Q: One residue stands out on this face of the target, Gluconokinase from bacteria: a leucine at the end of a helix, where several binder side chains converge. What surrounds it, and what are the two sequences?
Target: MFCIIMGVAGSGKSTVGKLLSQRLGWQFYDADDFHTPENIAKMSLGLPLSDRDREPWLDRLKQLIEQTINQGNSGILACSALKSSYRQFLTQEQKNEICWVYLRGDYQLISTRIKQRQQHFFKEEILNTQFANLEEPTEALIIDVSLSPDAIVDTILAYLSD
Starting binder: SLAEAFMRALRERVEQVRDKGEDTDEEYIAVMRGARDFLARSGLSRRERRRILRYMKRLFAELLPEEMQRTARDVFRAIAAEFGLEDLLDDQ

The two are predicted to dock like this:
Amino acid sequence: MFCIIMGVAGSGKSTVGKLLSQRLGWQFYDADDFHTPENIAKMSLGLPLSDRDREPWLDRLKQLIEQTINQGNSGILACSALKSSYRQFLTQEQKNEICWVYLRGDYQLISTRIKQRQQHFFKEEILNTQFANLEEPTEALIIDVSLSPDAIVDTILAYLSD
Amino acid sequence: SLAEAFMRALRERVEQVRDKGEDTDEEYIAVMRGARDFLARSGLSRRERRRILRYMKRLFAELLPEEMQRTARDVFRAIAAEFGLEDLLDDQ
Repeated sequence: MFCIIMGVAGSGKSTVGKLLSQRLGWQFYDADDFHTPENIAKMSLGLPLSDRDREPWLDRLKQLIEQTINQGNSGILACSALKSSYRQFLTQEQKNEICWVYLRGDYQLISTRIKQRQQHFFKEEILNTQFANLEEPTEALIIDVSLSPDAIVDTILAYLSD
Repeated sequence: SLAEAFMRALRERVEQVRDKGEDTDEEYIAVMRGARDFLARSGLSRRERRRILRYMKRLFAELLPEEMQRTARDVFRAIAAEFGLEDLLDDQ
């Protein structure tokens, strides 16, 4: 089983993912760790990633998911996965083994949270681009980011028990 | 390598701003800030940081407009000092 937590930057994907990992004993992965050096450099300078730039990144994530499931193991992935085509590529024939979780929040709420926490690289233009690219999923567990991280994790755990 | 990828992306970004042609000052400053922040966070060796800074100095001298050249030199000095690479200033 793989649990993939999606949403825009600042939605709490890593926080929720790490807490869920502690509760389930599943390995946590951050999709940003799977980018090529070229992609990391482009993102650092505010250059957009093309579909071609994303191909090796999506391939690495797909391999992680498939290998984990095929070994009879479980994992948690924090990944923006903003477009339906990315989600379809990662899911493919593993649909019954993948749980999609969408952390949903409006721009104002998420922007305010990022500004309050801003001690590192953050560019508001990145958040604008992510909301513009966001294709909200219909086949995911949708959870409001206004809930506490523990409440979000409890919701996910209840859903997985179902 | 990450250093080589960054130098390629840096040229691409600077050329993008140059090709915009007007109202570019804040974008050049944002590029300089992004480069500094990348060097701070990337985990690169001193040797790799030196290589990037030399490239950046040459790139800015080549591509930035004359009115930005003083700003670019001041930013380069600040970055070199931050990373203990003042020998690159050559300088004055």

A: The leucine is Leu45 of the target. The helix before it offers Pro37, Glu38, Ala41, Lys42 and Ser44, and the loop after it offers Leu47. From the binder's first helix, Leu2 meets Pro37, Ala5 meets Glu38, Phe6 covers Ala41 and Leu45, Ala9 sits on Ala41 and Lys42, Leu10 on Leu45, Glu12 on Leu47, and Arg13 on both leucines while hydrogen-bonding to Leu45's backbone. Phe38, from the second helix, reaches Ser44. Everything here, structures and outcomes alike, is a model's prediction that no experiment has checked.

Q: Start with four mutations in helix 1: alanine 9 to lysine, leucine 10 to alanine, glutamate 12 to lysine and glutamine 16 to aspartate. Gln16 only grazes the target's Leu47; the other three make the contacts you describe. My supervisor wants to know: is this variant a better binder than the running best, here the starting design?

A: No, it's predicted to be a poorer binder, so the start remains the running best. The model finds no reliable placement for the new side chains. A likely factor is charge, since Lys9 and Lys12 add positive groups near the target's Lys42, but four mutations together can't be separated.

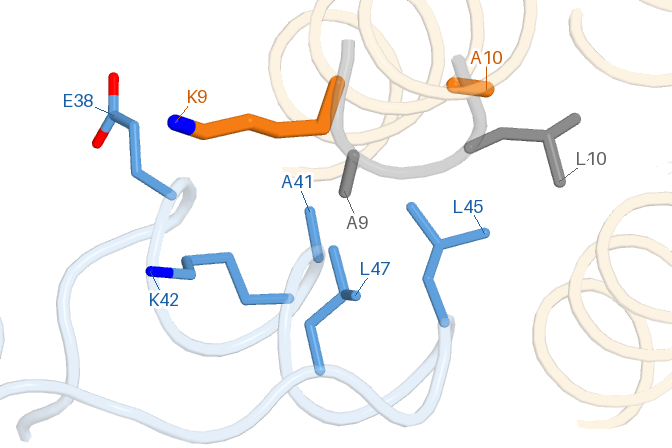
Alanine 9 to lysine and leucine 10 to alanine, near target Glu38, Ala41, Lys42, Leu45 and Leu47, with the old side chains gray, the new ones orange and the target's residues blue. Each close-up shows one of several predicted models, with close polar atoms joined by dashes; the text counts only contacts that most of the models share.

Q: Next, arginine 13 to lysine, with alanine 30 to glycine. Arg13 packs against the target's Leu45 and Leu47 and bonds to Leu45's backbone; Ala30, in helix 2, has no steady contact. Does the variant show enhanced affinity over the running best?

A: Yes, enhanced, by prediction, and both mutations carry forward. Lys13 still packs on both leucines, keeping the positive charge, but the hydrogen bond disappears, as does Ala9's contact with the target's Lys42. Gly30 touches nothing steadily. The contacts don't explain the gain.

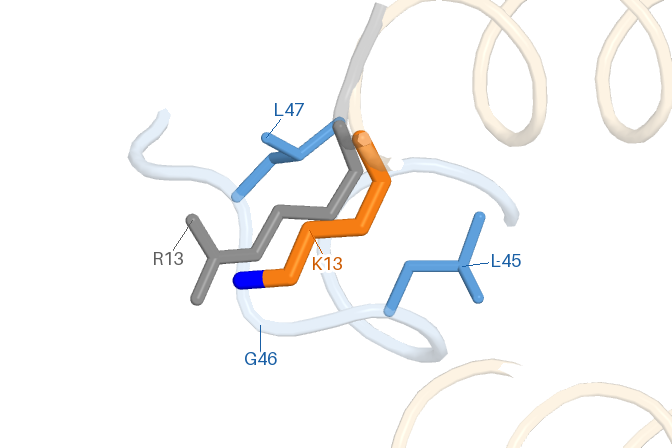
Arginine 13 to lysine, beside target Leu45, Gly46 and Leu47.

Q: Now a single mutation, glutamate 12 to threonine. Glu12 rests on the target's Leu47. What is the expected affinity change?

A: None to speak of, so Glu12 stays in the running best. Thr12 packs on Leu47 too. Presumably the contact needs no negative charge, as leucine is uncharged.

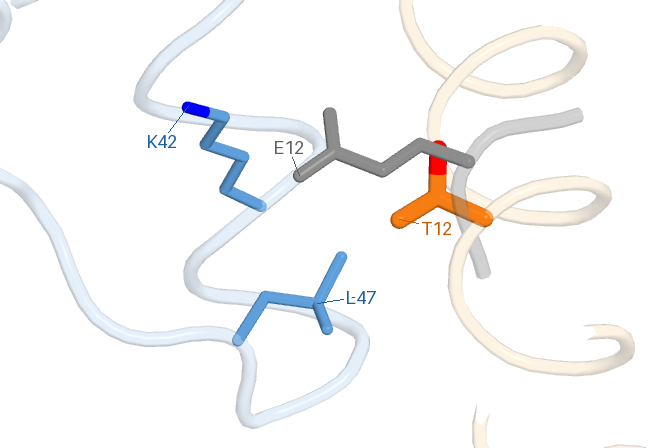
Glutamate 12 to threonine, with target Lys42 and Leu47.

Q: Consider glutamate 12 to aspartate together with lysine 13 to histidine. Glu12 covers the target's Leu47, and Lys13 covers Leu45 and Leu47. Is this a better binder than the running best?

A: No, it's predicted to be a much poorer one, and neither mutation is kept. Neither new side chain has a trustworthy position. Histidine is shorter than lysine and mostly uncharged at neutral pH, which may matter, though the pair doesn't show which mutation does the harm.

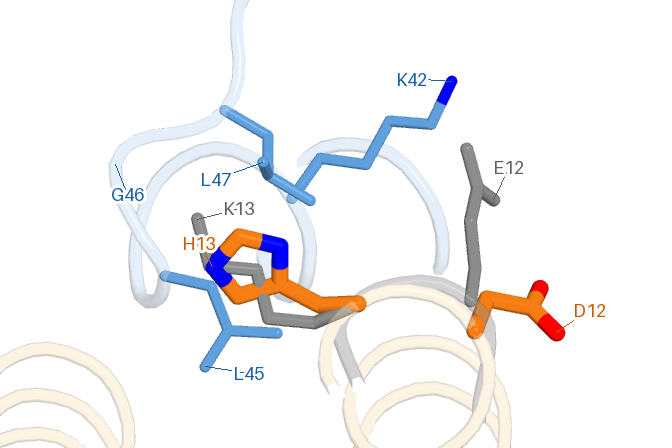
Lysine 13 to histidine and glutamate 12 to aspartate, around target Lys42, Leu45, Gly46 and Leu47.

Q: What about phenylalanine 6 to methionine with phenylalanine 38 to tyrosine? Phe6 packs against the target's Ala41 and Leu45, while Phe38 just brushes Ser44. Does this variant show enhanced affinity?

A: No, comparable, as modelled, and the running best is unchanged. Met6 keeps both of Phe6's contacts, as another large nonpolar side chain plausibly can. Tyr38 now packs on Ile40 and Ala41 of the target, but Leu2 gives up its own contact with Ile40.

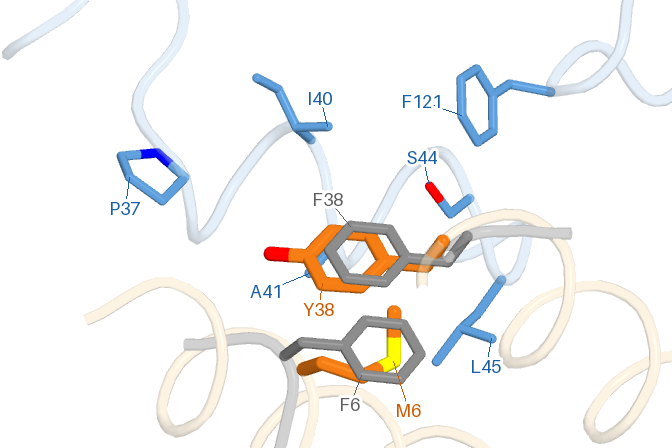
Phenylalanine 6 to methionine and phenylalanine 38 to tyrosine, with target Pro37, Ile40, Ala41, Ser44, Leu45 and Phe121.

Q: Four mutations follow: serine 1 to valine, leucine 2 to phenylalanine, phenylalanine 6 to methionine and lysine 13 to histidine. Ser1 grazes the target's Pro37, Leu2 packs on Pro37 and Ile40, Phe6 on Ala41 and Leu45, and Lys13 on Leu45 and Leu47. What is the expected affinity change?

A: A large decrease, so none of the four is adopted. The model can't place the new side chains with confidence. Met6 is tolerated in the previous variant, so the trouble may lie more with the others; losing lysine's charge at 13 is one candidate.

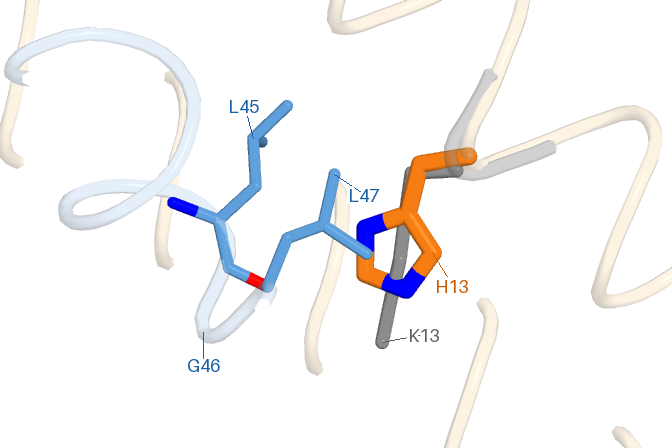
Lysine 13 to histidine, beside target Leu45, Gly46 and Leu47.

Q: Then one mutation in helix 2, glycine 34 to valine. Gly34 has no steady contact with the target. Is the variant a better binder than the running best?

A: Yes, it's predicted to be the better binder, and Val34 joins the running best. It packs on the target's Ser44, Leu45 and Phe122, and Lys13 now hydrogen-bonds to Leu45's backbone. The likely reason is that glycine has no side chain to offer, whereas valine brings a nonpolar one to a largely nonpolar spot.

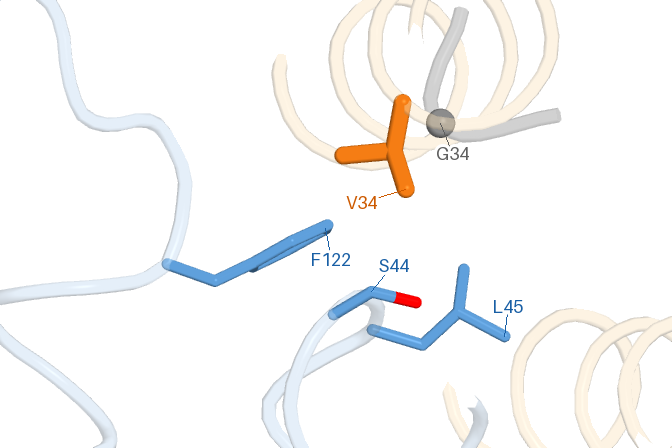
Glycine 34 to valine, with target Ser44, Leu45 and Phe122.

Q: Take alanine 9 to glutamate with valine 31 to methionine. Ala9 packs on the target's Ala41, and Val31, in helix 2, on Phe122. Does this variant show enhanced affinity?

A: No, strongly diminished, according to the model, and both original residues stay. Neither replacement gets a dependable position. Both are bulkier than what they replace, so crowding is a reasonable guess, but the two effects can't be told apart.

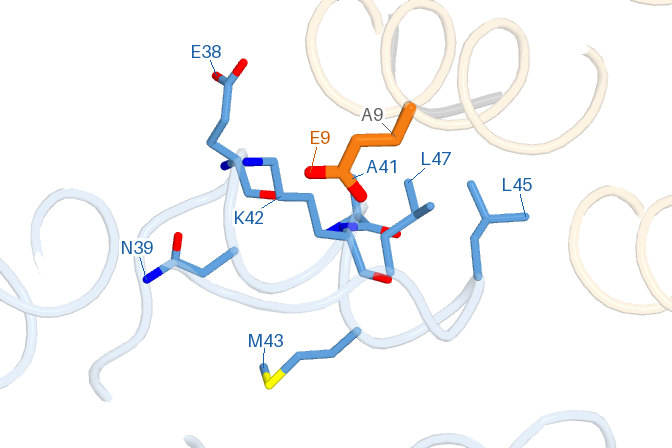
Alanine 9 to glutamate, laid onto the earlier design's pose, near target Glu38, Asn39, Ala41, Lys42, Met43, Leu45 and Leu47.

Q: Now glutamate 26 to aspartate, glutamate 27 to glutamine, valine 75 to threonine and leucine 88 to valine. Glu26 lightly touches the target's Phe121 and Glu27 its Phe122; Val75, in helix 4, and Leu88, in a loop, lie away from the interface. What is the expected affinity change?

A: An increase, and all four mutations carry forward. Asp26 still only grazes Phe121. Gln27 lightly touches Phe121, Phe122 and Glu125, and removing a negative charge near the target's Glu125 may ease repulsion. Thr75 and Val88 make no steady contact, and the gain can't be assigned to any one mutation.

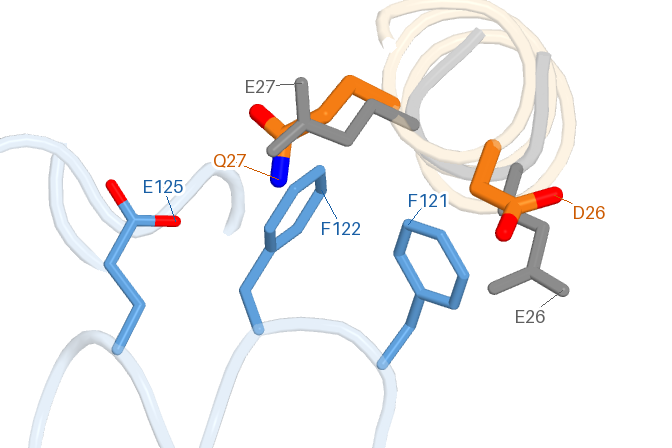
Glutamate 27 to glutamine and glutamate 26 to aspartate, with target Phe121, Phe122 and Glu125.

Q: Leucine 2 to phenylalanine and alanine 9 to tyrosine come next. Leu2 packs on the target's Pro37 and Ile40, Ala9 on Ala41. Is this a better binder than the running best?

A: No, a far poorer one by prediction, and the running best holds. Neither aromatic ring is placed reliably. Both side chains grow, tyrosine's greatly, so there may be too little room, though the variant doesn't say at which position.

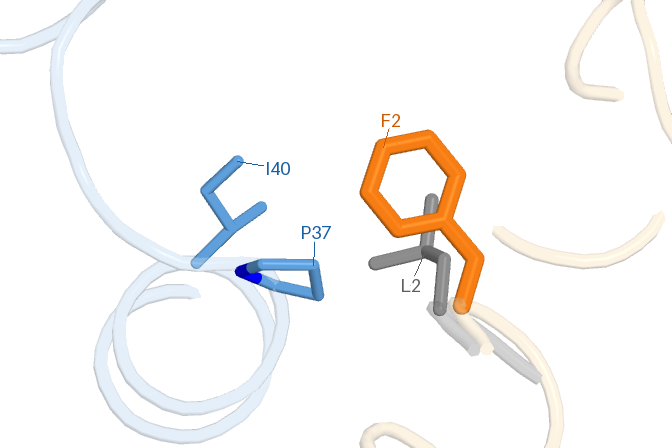
Leucine 2 to phenylalanine, laid onto the earlier design's pose, with target Pro37 and Ile40.

Q: Another four: phenylalanine 6 to leucine, leucine 10 to alanine, lysine 13 to arginine and glutamine 27 to asparagine. Phe6 packs on the target's Ala41 and Leu45, and Leu10 on Leu45. Lys13 packs on Leu45, Leu47 and Phe122, bonds to Leu45's backbone and forms a salt bridge with Glu125. Gln27 lightly touches Phe121, Phe122 and Glu125. Does the variant show enhanced affinity?

A: No, markedly diminished, as predicted, so nothing is carried over. Arg13 reproduces every contact of Lys13. Leu6 and Ala10, however, only graze their old partners, and Asn27 keeps just a light touch on Phe122. Leu2 also loses Ile40, while Val31 gains Leu45 and Phe38 gains Ser44. Smaller nonpolar side chains at 6 and 10 probably cover Leu45 less well.

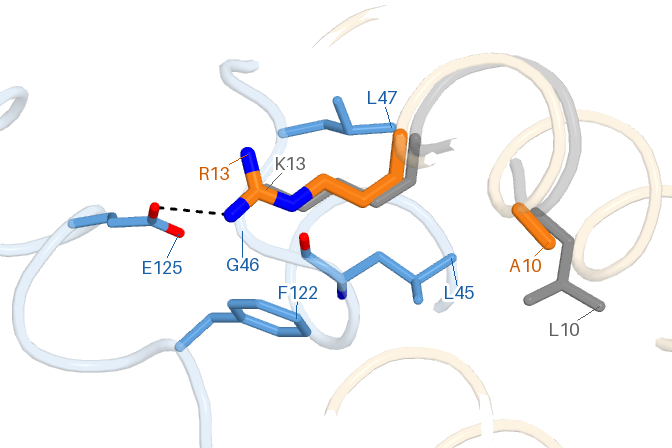
Lysine 13 to arginine and leucine 10 to alanine, near target Leu45, Gly46, Leu47, Phe122 and Glu125.

Q: Alanine 9 to arginine, with lysine 13 to leucine. Ala9 packs on the target's Ala41, and Lys13 has the packing, hydrogen bond and salt bridge just described. What is the expected affinity change?

A: A large decrease, leaving the running best in place. Neither new side chain settles convincingly. Leucine can't form a salt bridge with the target's Glu125, which probably costs something, but Arg9 may be equally to blame.

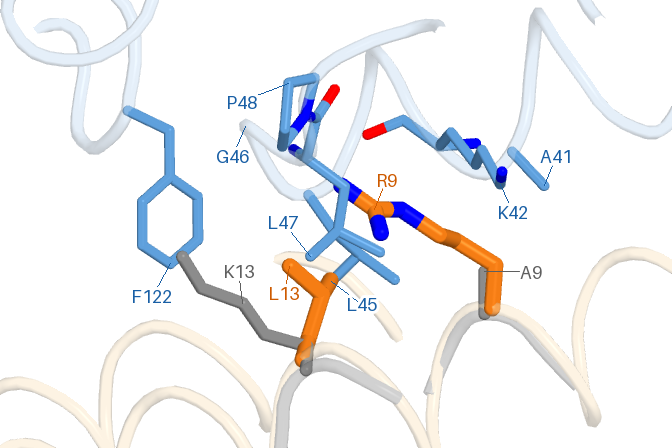
Lysine 13 to leucine and alanine 9 to arginine, laid onto the earlier design's pose, with target Ala41, Lys42, Leu45, Gly46, Leu47, Pro48 and Phe122.

Q: Try serine 1 to leucine, alanine 9 to serine, aspartate 26 to glutamate and glutamine 27 to lysine. Ser1 grazes the target's Pro37, Ala9 packs on Ala41, Asp26 grazes Phe121, and Gln27 lightly touches Phe121, Phe122 and Glu125. Is this the better binder?

A: No, they're predicted to be on par, and the running best stands. Leu1, Ser9 and Glu26 keep their predecessors' contacts; serine is small, like alanine. Lys27 packs on Phe121 and forms a salt bridge with Glu125, and Phe38 gains Ser44, but Ala5 loses Pro37.

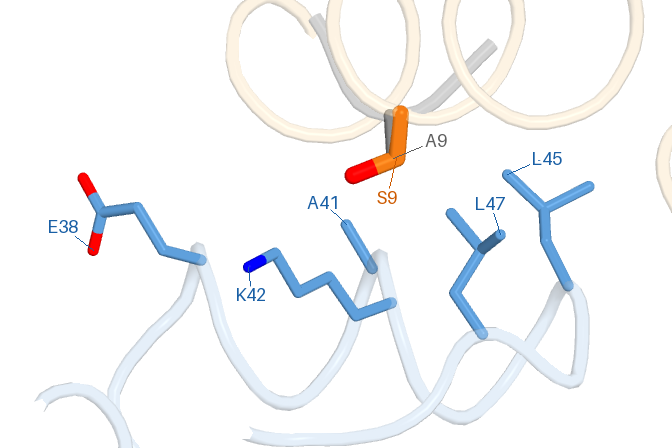
Alanine 9 to serine, with target Glu38, Ala41, Lys42, Leu45 and Leu47.

Q: Next, alanine 5 to proline, glutamate 12 to arginine, lysine 13 to asparagine and glutamine 27 to aspartate. Ala5 packs on the target's Pro37 and Glu38, Glu12 on Leu47; Lys13 and Gln27 are as in the running best. Does this variant show enhanced affinity?

A: No, severely diminished, on the model's account, and all four are dropped. None of the new residues is confidently placed. Proline tends to disrupt a helix, a likely problem at position 5, though the other three changes may contribute.

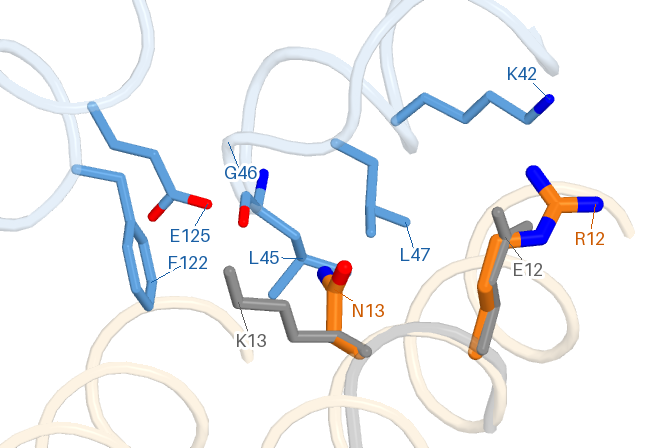
Lysine 13 to asparagine and glutamate 12 to arginine, laid onto the earlier design's pose, near target Lys42, Leu45, Gly46, Leu47, Phe122 and Glu125.

Q: Now arginine 8 to isoleucine with tyrosine 28 to glutamine. Arg8 forms a salt bridge with the target's Glu38; Tyr28 has no steady contact. What is the expected affinity change?

A: An increase, and both mutations enter the running best. The salt bridge goes, and neither Ile8 nor Gln28 touches the target steadily. Elsewhere, Gln27 now packs on Phe121 and Phe38 on Ser44. Those contacts may help, but why these two mutations should bring them isn't clear.

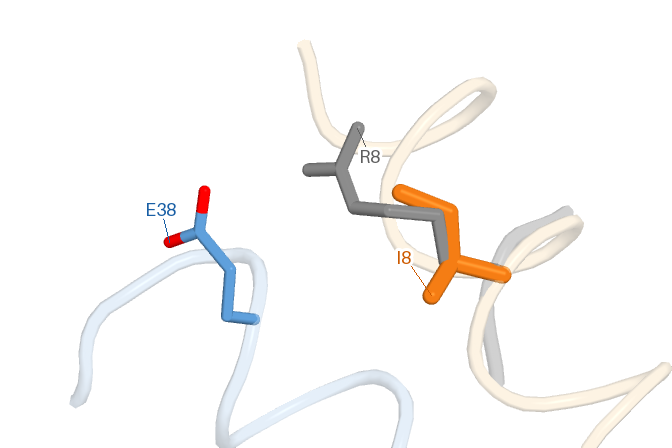
Arginine 8 to isoleucine, with target Glu38.

Q: Aspartate 26 to methionine and glycine 30 to leucine, both in helix 2. Asp26 grazes the target's Phe121, and Gly30 grazes Phe121 and Phe122. Is this a better binder than the running best?

A: No, it's predicted to be much poorer, so Asp26 and Gly30 remain. Leu30 does pack on both phenylalanines, but Met26 has no steady contact, Gln27 loses Phe121 and Phe38 loses Ser44. Leucine's bulk in place of glycine may push neighbours out of position.

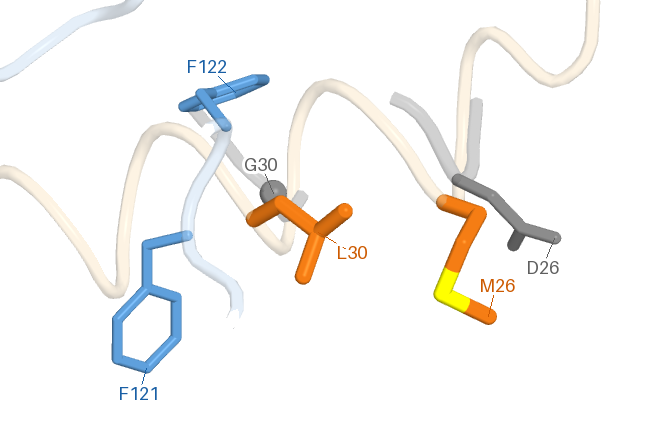
Glycine 30 to leucine and aspartate 26 to methionine, with target Phe121 and Phe122.

Q: A single mutation, valine 31 to isoleucine. Val31 packs on the target's Phe122. Does it show enhanced affinity?

A: No, greatly diminished, as computed, and Val31 stays. Ile31 still packs on Phe122, and Arg33 gains Phe121 while Val34 gains Ser44. In exchange, Leu2 loses Ile40, Phe6 loses Ala41 and Gln27 loses Phe121. One extra carbon may be enough to disturb a tight fit.

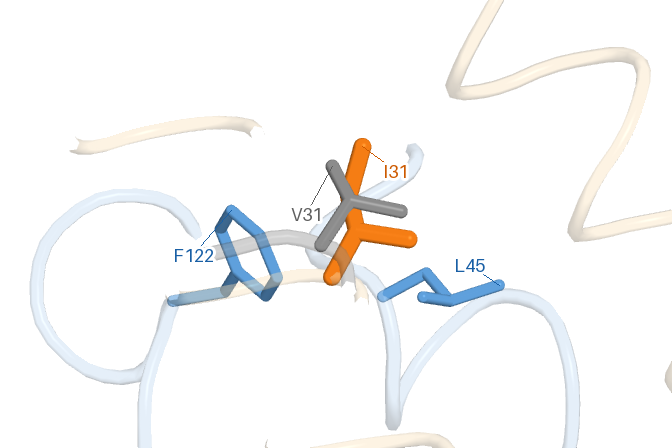
Valine 31 to isoleucine, with target Leu45 and Phe122.

Q: Last, isoleucine 8 to arginine, glutamine 27 to glutamate, valine 34 to glycine and phenylalanine 38 to leucine. Ile8 touches nothing steadily, Gln27 packs on the target's Phe121, Val34 on Leu45, His120 and Phe122, and Phe38 on Ser44. What is the expected affinity change?

A: A large decrease, so the running best survives. Arg8 regains its salt bridge with Glu38, but Glu27 loses steady contact, and Gly34 and Leu38 merely graze Ser44. Ala9 loses Lys42, Glu12 loses Leu47, and Lys13 loses its bond to Leu45's backbone. Removing valine's nonpolar side chain probably contributes.

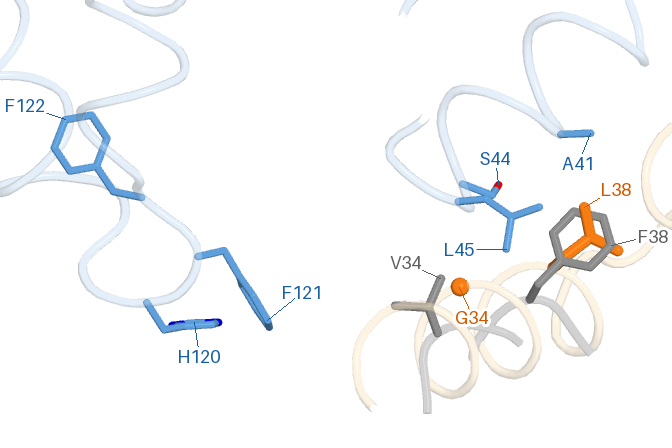
Valine 34 to glycine and phenylalanine 38 to leucine, around target Ala41, Ser44, Leu45, His120, Phe121 and Phe122.

Q: Which design is the overall best, then?

A: The one with isoleucine 8 and glutamine 28, predicted to be far better than the start.
Final binder: SLAEAFMIALREKVEQVRDKGEDTDDQQIGVMRVARDFLARSGLSRRERRRILRYMKRLFAELLPEEMQRTARDTFRAIAAEFGLEDVLDDQ

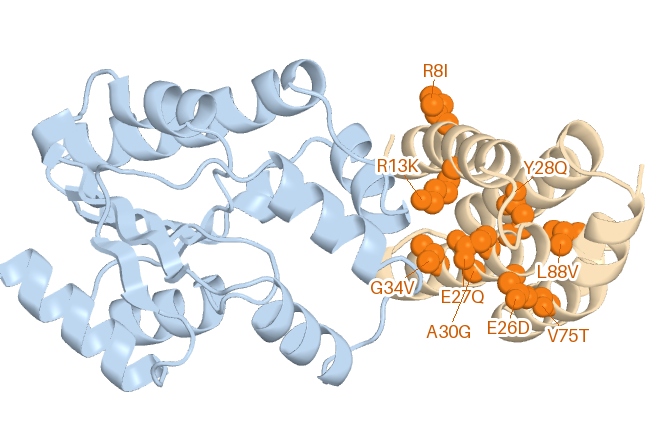
The whole final complex, with the target pale blue, the binder pale orange and the side chains that differ from the start shown as orange spheres.

Q: What does this target want from a binder?

A: The predictions favor a nonpolar stripe along helix 1: Leu2 on Pro37 and Ile40, Phe6 on Ala41 and Leu45, and Leu10 on Leu45. Methionine may serve at 6, but every variant with phenylalanine at 2 or alanine at 10 does worse, always alongside other changes. Position 9 seems to need a small residue: alanine or serine fits, while lysine, glutamate, tyrosine and arginine all appear in losing combinations. Position 12 accepts threonine for glutamate.

Lysine suits position 13, reaching Leu45, Leu47, Phe122 and Glu125. Histidine, leucine and asparagine there appear only in much weaker variants, though never alone; arginine keeps the contacts, so its case is open.

On helix 2, valine at 34 is the clearest gain, and valine at 31 should not grow even to isoleucine. Glutamine at 27 works and lysine may, whereas acidic residues there look less promising beside Glu125. Glycine at 30 is best left small. Finally, the salt bridge from position 8 to Glu38 seems dispensable: the best design lacks it, and restoring it doesn't rescue the last variant.